Substitutions in a nanobody against a Thalassotalea DUF3316 protein

The starting design was a 113-residue nanobody (VHH) set against a loop and a helix of a DUF3316 domain-containing protein from Thalassotalea. All structures and outcomes here were predicted by computation, and none was measured. Numbering is sequential along each chain, not by an antibody scheme.

Target: MKNLASTLAILTSLYVHCAFAQGTTIELPLMEDARVFYQDTAKLPYVANFYTRSSQQEIVAFYRDSLGEVTSQETKRGRLTLHFANADVQYRVVISQQNNMRQVDIIAQ

Starting design: QVQLVESGGGLVQPGRSLRLSCAASGYSLRWYRMAWYRQAPGKQRELVASINGRGSTDYADSVKGRFTISRDNGKNTVYLQMNSLKPEDTAVYYCNVVGRDYWGQGTQVTVSS

Modelled complex:
């Protein structure tokens, strides 16, 4: 499945396939070592929950590299919440400790 | 397991160009920062260029204006275009997933008349 934005970016050579239309393709960035235990992308808000052995610093770096600058953040009861805006999509990433791993909840709306 | 395979190295004359490729398999690395490093004999490995998941790039001063890093996420591949090559660019070039311990075997670039 190709989305129109990706096709246009790859394609300066595939002009014949489609005209660009309004819309944002929404994807949830997942870390390479993610152990996903829940994912629902049938309708907004899109949600994924996973465990990782990565550190909080590595998780933050990953989401900065994938989603851009953090627009706001807060810490509450040991949970770090990061907010990102990427195109017209608002992302919230929540990082919490779970035994010897970290849980990451990513929400796009 | 993520596996990285570098290719495109060779022997070239000064002033010429080469394009290196780093093909990844096992997982899509589209969201990760990817980097090229190089290591000349007897020297420590040094960062050459990096590109993050959003396409933002960074370069070592010694290669700015001559080298370009790029990525094709559809092919799960990262490239290093090396123009105006100099003898001091001679090294084994490695690609790496930044923040992970995934390295390729490297590809030799030799710039010599």
């Amino acid at each position: 499945m190709k989305n129109l934005a990706s096709t246009l970016a790859i394609l300066t050579s595939l002009y014949v396939h489609c005209a660009f239309a309004q819309g944002t393709t929404i994807e949830l960035p997942l870390m390479e070592d993610a152990r996903v235990f829940y994912q629902d992308t049938a309708k907004l808000p899109y949600v994924a929950n996973f465990y990782t052995r990565s550190s909080q610093q590595e998780i933050v770096a990953f989401y900065r590299d994938s989603l851009g600058e953090v627009t706001s953040q807060e810490t509450k009861r040991g949970r770090l919440t990061l907010h990102f805006a990427n195109a017209d999509v608002q992302y919230r990433v929540v990082i919490s400790q779970q035994n010897n791993m970290r849980q990451v909840d990513i929400i796009a709306q | 397991q993520v596996q990285l395979v570098e290719s495109g190295g060779g022997l070239v004359q000064p002033g010429r160009s080469l394009r290196l490729s780093c093909a990844a398999s096992g997982y899509s690395l589209r969201w990760y920062r990817m980097a090229w490093y190089r290591q000349a004999p007897g020297k420590q490995r040094e960062l050459v260029a990096s590109i993050n998941g959003r396409g933002s790039t960074d370069y070592a001063d010694s290669v700015k204006g001559r080298f370009t890093i790029s990525r094709d996420n559809g092919k799960n591949t990262v490239y290093l275009q090396m123009n105006s090559l100099k003898p001091e660019d001679t090294a084994v070039y490695y690609c790496n997933v930044v923040g992970r311990d995934y390295w390729g075997q490297g590809t030799q670039v030799t710039v010599s008349s």

The binder's CDR1 lay along the target loop from Glu27 to Ala34 and reached Phe62, Asp65 and Ser66 on the target helix. CDR2 covered the end of that helix, from Asp65 to the following Gly68, while CDR3 met target Glu32, Asp33 and Ser54. Each design was made from the running best and compared with it. All substitutions were in the binder.

1. G53Y replaced a CDR2 glycine whose backbone was hydrogen-bonded to the backbone of target Asp65. The design ranked far worse, and no reliable pose emerged. Such a close approach of two main chains probably left no room for an aromatic ring.

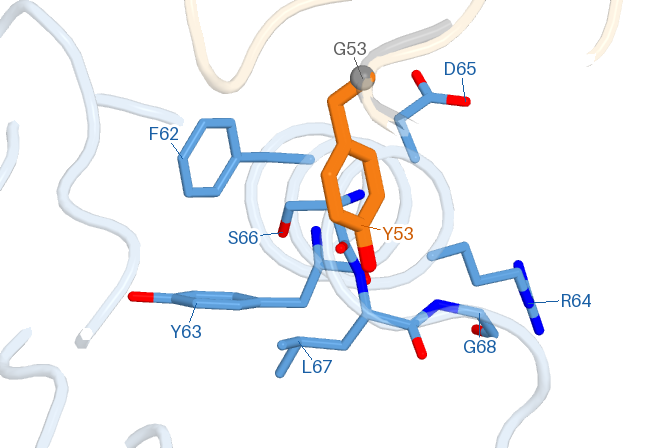
G53Y overlaid on the earlier pose near target Asp65 and Ser66, with the old side chain gray, the new one orange and target residues blue, as in all close-ups. Dashes in these pictures mark polar contacts in a single prediction; the text follows the consensus of the predictions, so the two can differ.

2. Y32K changed a CDR1 tyrosine that lay against target Glu32 and Phe62 and hydrogen-bonded to the Glu32 backbone. Predicted binding was much weaker, and the binder could not be placed with confidence. Despite the nearby acids, a flexible, charged chain was probably a poor stand-in for the ring.

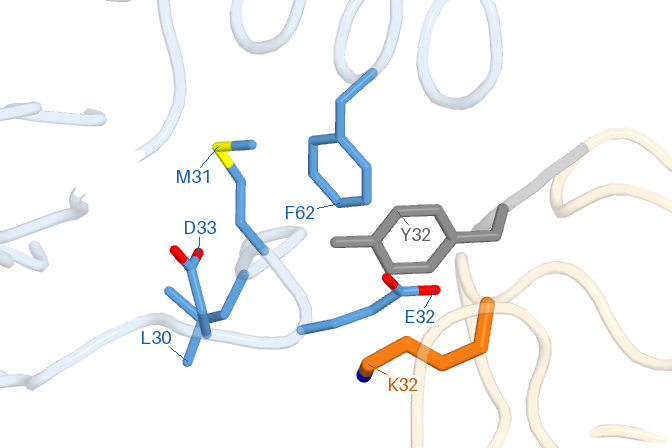
Y32K beside target Glu32 and Phe62.

3. Y32L put leucine in place of the same tyrosine, the partner of target Glu32 and Phe62. It scored far below the running best, with no dependable pose. Hydrophobic bulk alone was apparently insufficient.

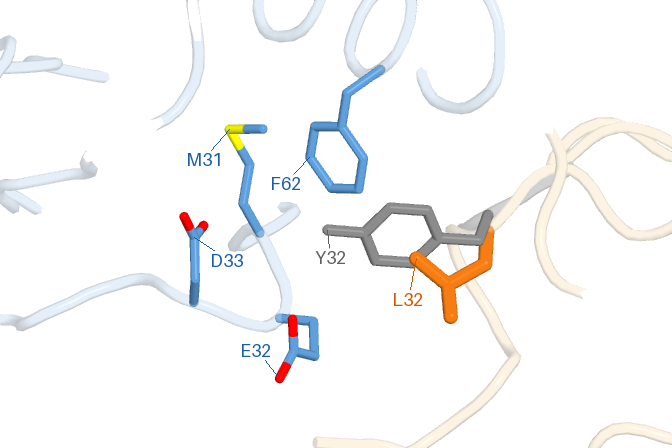
Y32L overlaid on the earlier pose near target Glu32 and Phe62.

4. Y32H offered target Glu32 and Phe62 a smaller, polar ring in place of the tyrosine. This was a far poorer predicted binder, and its position was uncertain. Histidine can form hydrogen bonds but may have been too short to make the tyrosine's.

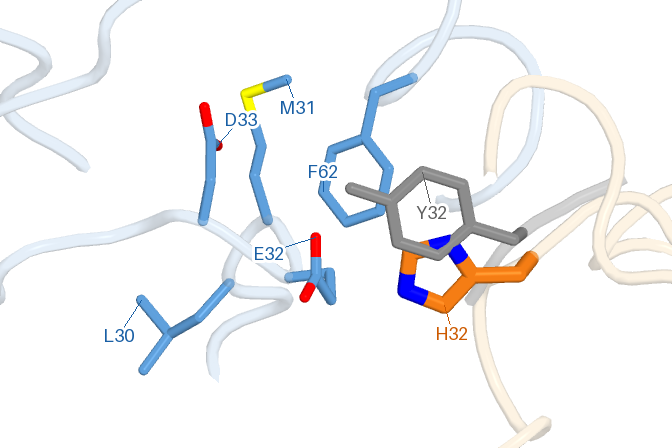
Y32H with target Met31, Glu32 and Phe62.

5. R100L removed a CDR3 arginine that formed a salt bridge with target Asp33 and a hydrogen bond with target Ser54. The design ranked worse. Leucine rested against target Glu32 but made neither polar contact, suggesting that this acidic patch preferred a charged partner.

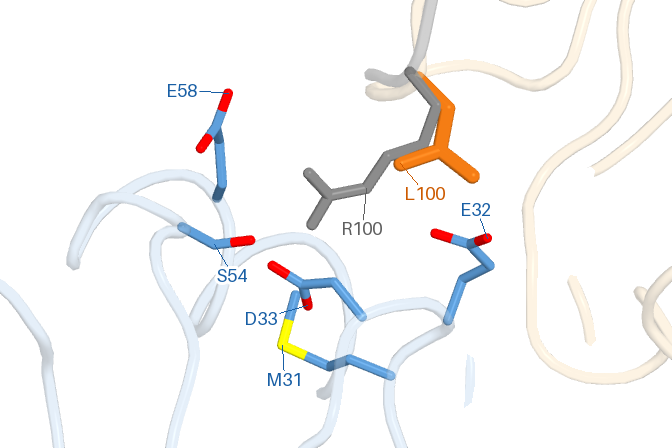
R100L among target Glu32, Asp33, Ser54 and Glu58.

6. Y32F kept the ring that lay against target Glu32 and Phe62 and removed only its hydroxyl. Predicted binding was far weaker, without a reliable pose. This implicated the hydroxyl, most likely through the hydrogen bond to the target Glu32 backbone.

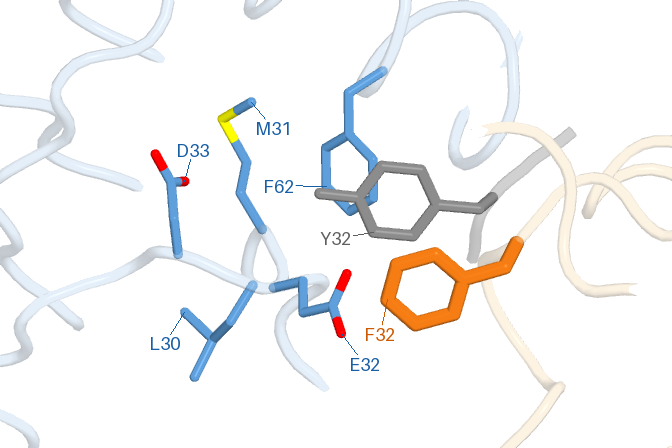
Y32F next to target Glu32 and Phe62.

7. R30K, R54Y and S56K were made together. In CDR1, Arg30 had formed a salt bridge with target Glu27. In CDR2, Arg54 had covered target Asp65 to Gly68 and made a main-chain hydrogen bond with Asp65, while Ser56 had no lasting contact. The design scored above the start and became the running best. Lys30 kept the salt bridge, Tyr54 covered the same stretch without the hydrogen bond, and Lys56 made no persistent contact. A ring may have suited the helix end, but no one substitution could be credited.

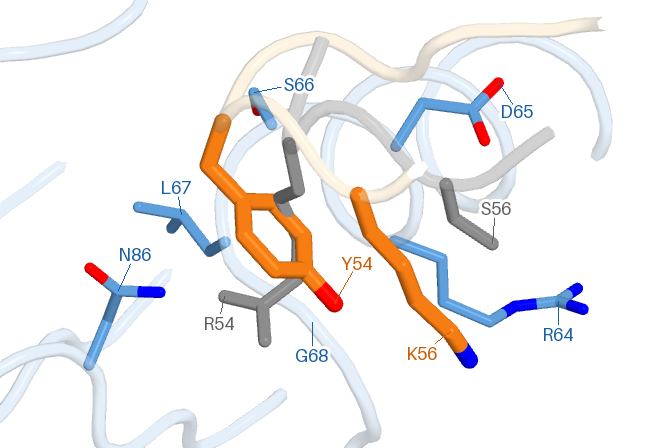
R54Y and S56K near target Arg64 to Gly68.

8. W31F shrank a CDR1 tryptophan that bridged Glu27 and Pro29 of the target loop and Phe62 and Ser66 of the helix. The result was a poorer predicted binder, and the pose shifted. Phe31 kept target Glu27 and Pro29, reached Leu67 and made a backbone hydrogen bond to Ser66, but lost Phe62. New hydrogen bonds formed to target Glu27 and Leu30, while binder Lys30 lost its salt bridge, Tyr27 its packing and Tyr32 its bond to target Glu32. The larger ring had probably held CDR1 in register.

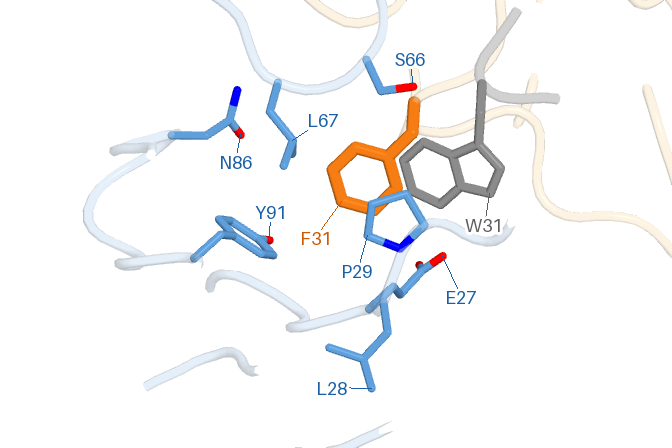
W31F with target Glu27, Pro29, Ser66 and Leu67.

9. K30Y, W31T and R100W replaced the lysine paired with target Glu27, the bridging tryptophan, and the arginine, by then paired with target Glu58. The design ranked far worse and had no trustworthy pose. Losing two salt bridges and a large ring was a plausible cause, though their shares were inseparable.

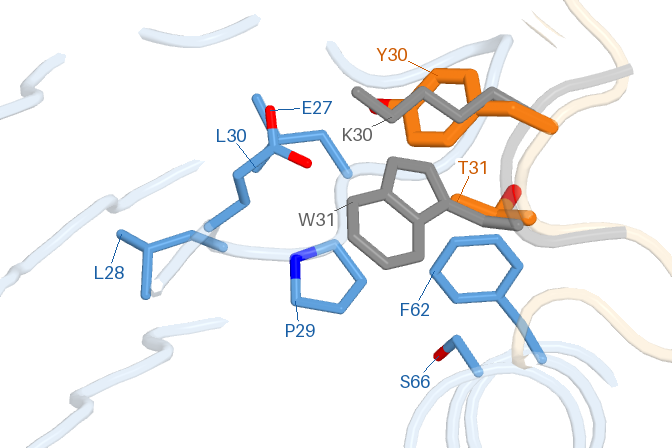
W31T and K30Y overlaid on the earlier pose near target Glu27, Pro29 and Phe62.

10. Y27R changed a CDR1 tyrosine that rested on target Glu32. Predicted binding was stronger, and the substitution was carried forward. Arg27 kept that packing and added a hydrogen bond to the Glu32 backbone. Binder Tyr32 also gained contact with target Met31, and binder Arg100 gained salt bridges to target Glu32 and Asp33. A long, positive hydrogen-bond donor appeared to suit this acidic loop.

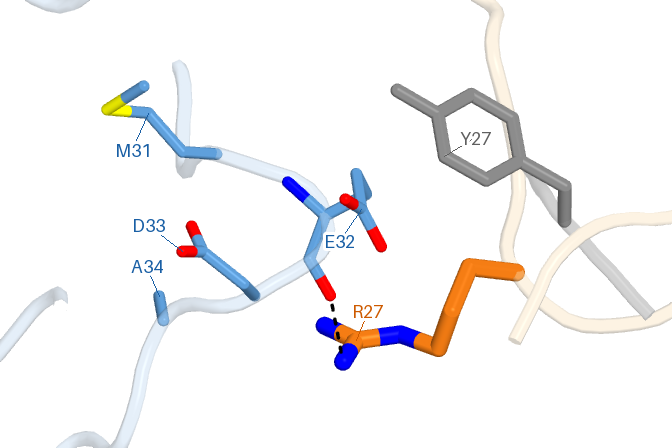
Y27R beside target Met31 to Ala34.

11. G53A added just a methyl group to the glycine bonded to the main chain of target Asp65. It scored far below the running best and could not be docked reliably. As with tyrosine, the likely cause was lack of space or a backbone conformation that favored glycine.

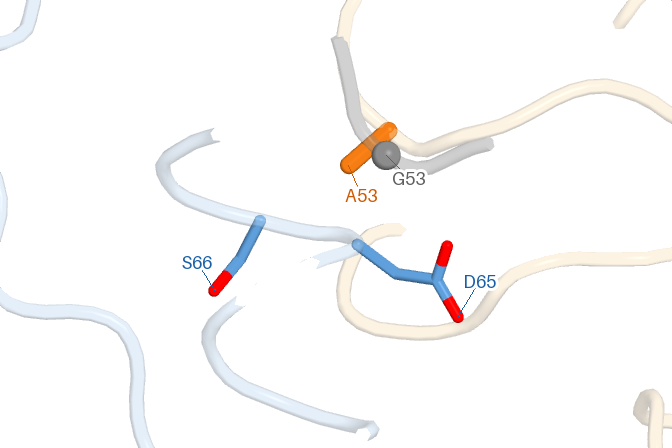
G53A overlaid on the earlier pose at target Asp65 and Ser66.

12. R27Y, Y32I and Y54A altered the two residues hydrogen-bonded to the target Glu32 backbone and the ring lying on target Asp65, Ser66 and Gly68. Predicted binding was much weaker, with no secure placement. Both the loop and the helix had probably lost partners.

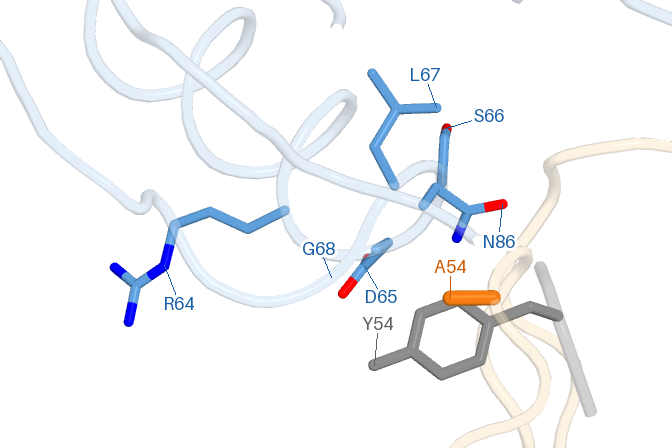
Y54A facing target Arg64 to Gly68.

13. Y54K exchanged the ring on target Asp65, Ser66 and Gly68 for lysine. The design ranked far worse. Lys54 touched target Ser66 and Leu67 and made a main-chain hydrogen bond with Asp65, while binder Arg100 lost its bonds to target Glu32, Asp33 and Ser54. Since arginine had been tolerated here, lysine's narrower cover of the helix end was a likelier cause than its charge.

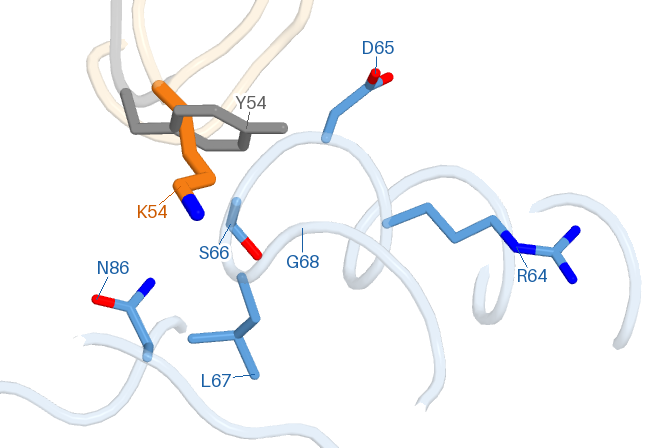
Y54K near target Asp65, Ser66 and Leu67.

14. R27T, Y54W and R100V changed the arginine on target Glu32, the tyrosine at the helix end, and the arginine bonded to target Glu32, Asp33, Glu58 and Ser54. This was a much poorer predicted binder, lacking a dependable pose. Removing two positive charges from an acidic surface could explain that, so the tryptophan's own effect remained unknown.

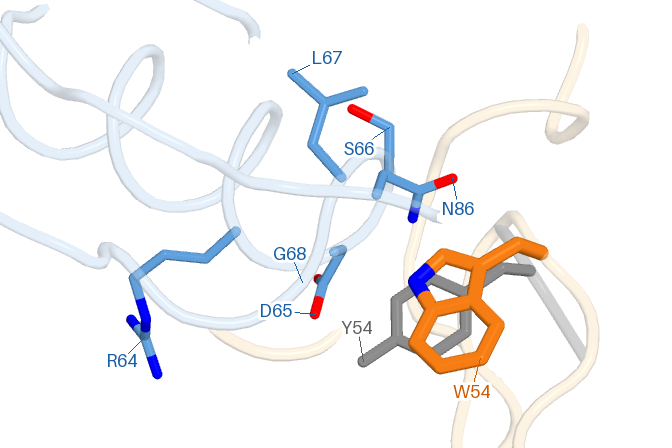
Y54W alongside target Arg64 to Gly68.

15. Y32I alone replaced the tyrosine that contacted target Met31, Glu32 and Phe62 and bonded to the Glu32 backbone. It scored far below the running best, with its pose unresolved. Isoleucine had neither ring nor hydroxyl, and this substitution could by itself have accounted for design 12.

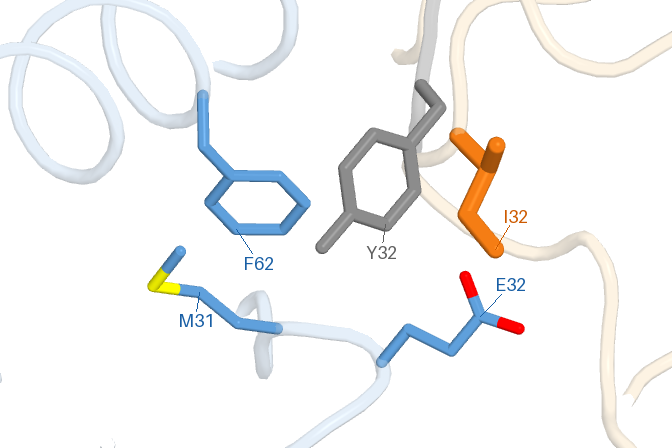
Y32I with target Met31, Glu32 and Phe62.

16. R27Y, Y32H and Y54R restored two starting residues and placed histidine at position 32, affecting both hydrogen bonds to the target Glu32 backbone and the packing on the helix end. The design ranked far worse, and no reliable complex emerged. His32 was the leading suspect, given its effect in design 4.

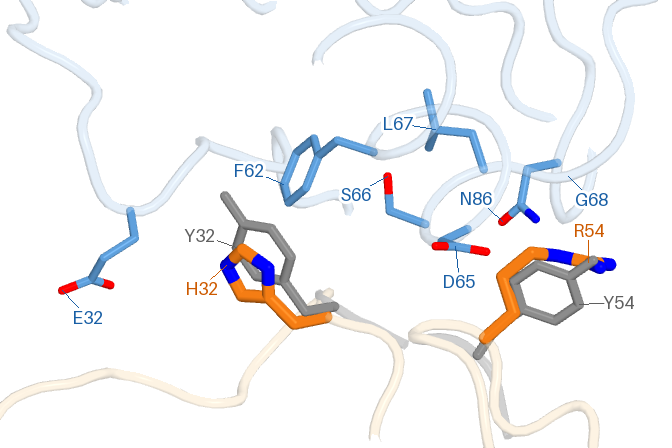
Y54R and Y32H near target Glu32, Phe62 and Asp65 to Gly68.

17. Y32L, R33L and Y102Q replaced the tyrosine on target Met31, Glu32 and Phe62, the CDR1 arginine salt-bridged to target Asp65, and a CDR3 tyrosine that lay on and hydrogen-bonded to target Glu32. Predicted binding was far weaker, and the placement was uncertain. Y32L alone had done as much, so little could be inferred about the other two.

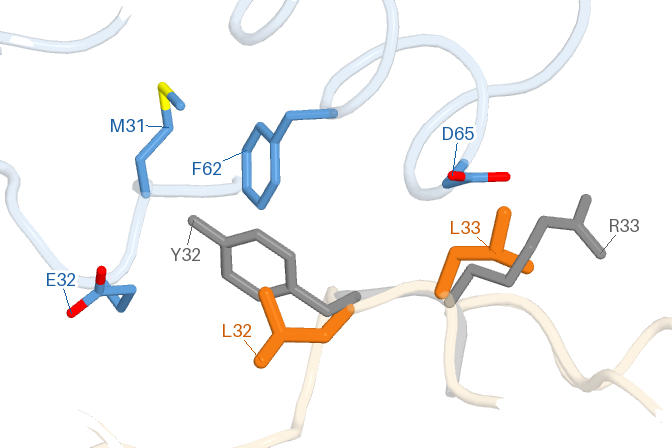
Y32L and R33L overlaid on the earlier pose near target Glu32, Phe62 and Asp65.

18. Y54F removed the hydroxyl from the ring lying on target Asp65, Ser66 and Gly68. The design scored below the running best. Phe54 kept those contacts and also touched target Leu67, so the contacts did not explain the decline.

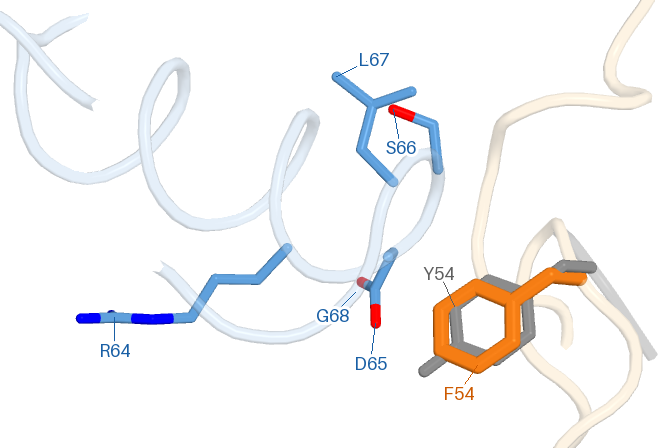
Y54F against target Asp65 to Gly68.

19. S28F enlarged a CDR1 serine that only grazed target Glu32. The design was a better predicted binder and became the running best. Phe28 settled against target Leu30 and Met31, although binder Arg27 no longer packed against Glu32. Covering these two hydrophobic residues probably outweighed that loss.

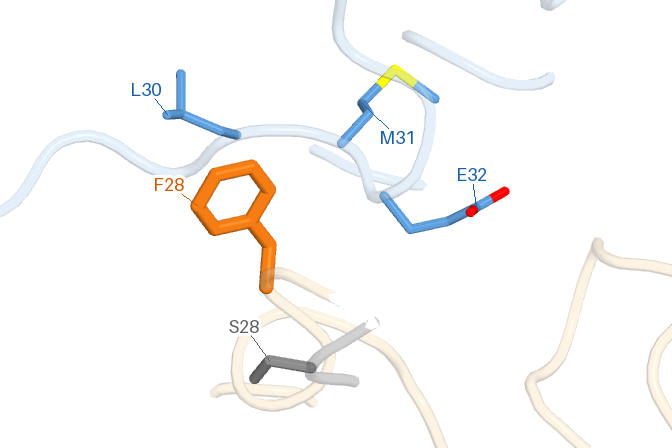
S28F beside target Leu30, Met31 and Glu32.

Design 19 was the best overall, carrying Y27R, S28F, R30K, R54Y and S56K. It ranked far better than the start, and its interface was predicted with confidence.

Final design: QVQLVESGGGLVQPGRSLRLSCAASGRFLKWYRMAWYRQAPGKQRELVASINGYGKTDYADSVKGRFTISRDNGKNTVYLQMNSLKPEDTAVYYCNVVGRDYWGQGTQVTVSS

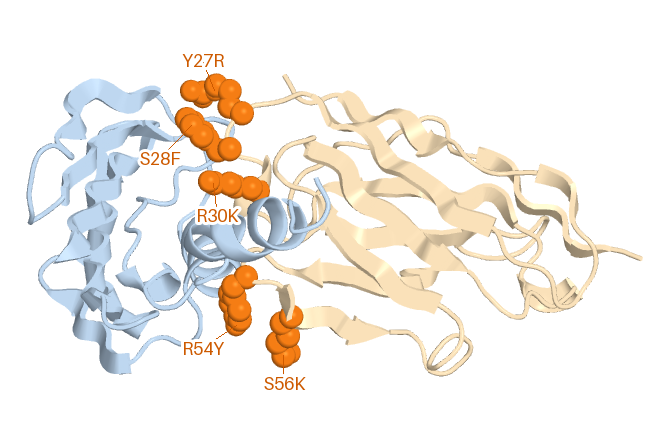
The final complex, with the target pale blue, the binder pale orange and side chains that differ from the start as orange spheres.

The predictions favored a binder that held both the target's loop and its helix. At the center, they called for binder Tyr32, with its ring on target Met31 and Phe62 and a hydrogen bond to the Glu32 backbone, and for binder Trp31 spanning target Pro29 and Phe62. The acidic loop favored arginines, with binder Arg27 bonding to the backbone of target Glu32 and Ala34, and binder Arg100 pairing with target Glu32 and Asp33. Its hydrophobic Leu30 and Met31 favored phenylalanine at binder position 28. Either lysine or arginine at binder position 30 paired with target Glu27.

At the helix end, the predictions favored binder Gly53 for the close backbone approach to target Asp65, and tyrosine over phenylalanine or lysine at binder position 54. Binder Arg33 and Tyr102 kept their bonds to target Asp65 and Glu32, respectively, but were never changed alone. The substitutions to avoid, by these predictions, were replacing binder Tyr32 even with phenylalanine, adding a side chain at Gly53, shrinking Trp31, and exchanging Arg100 for a hydrophobic residue.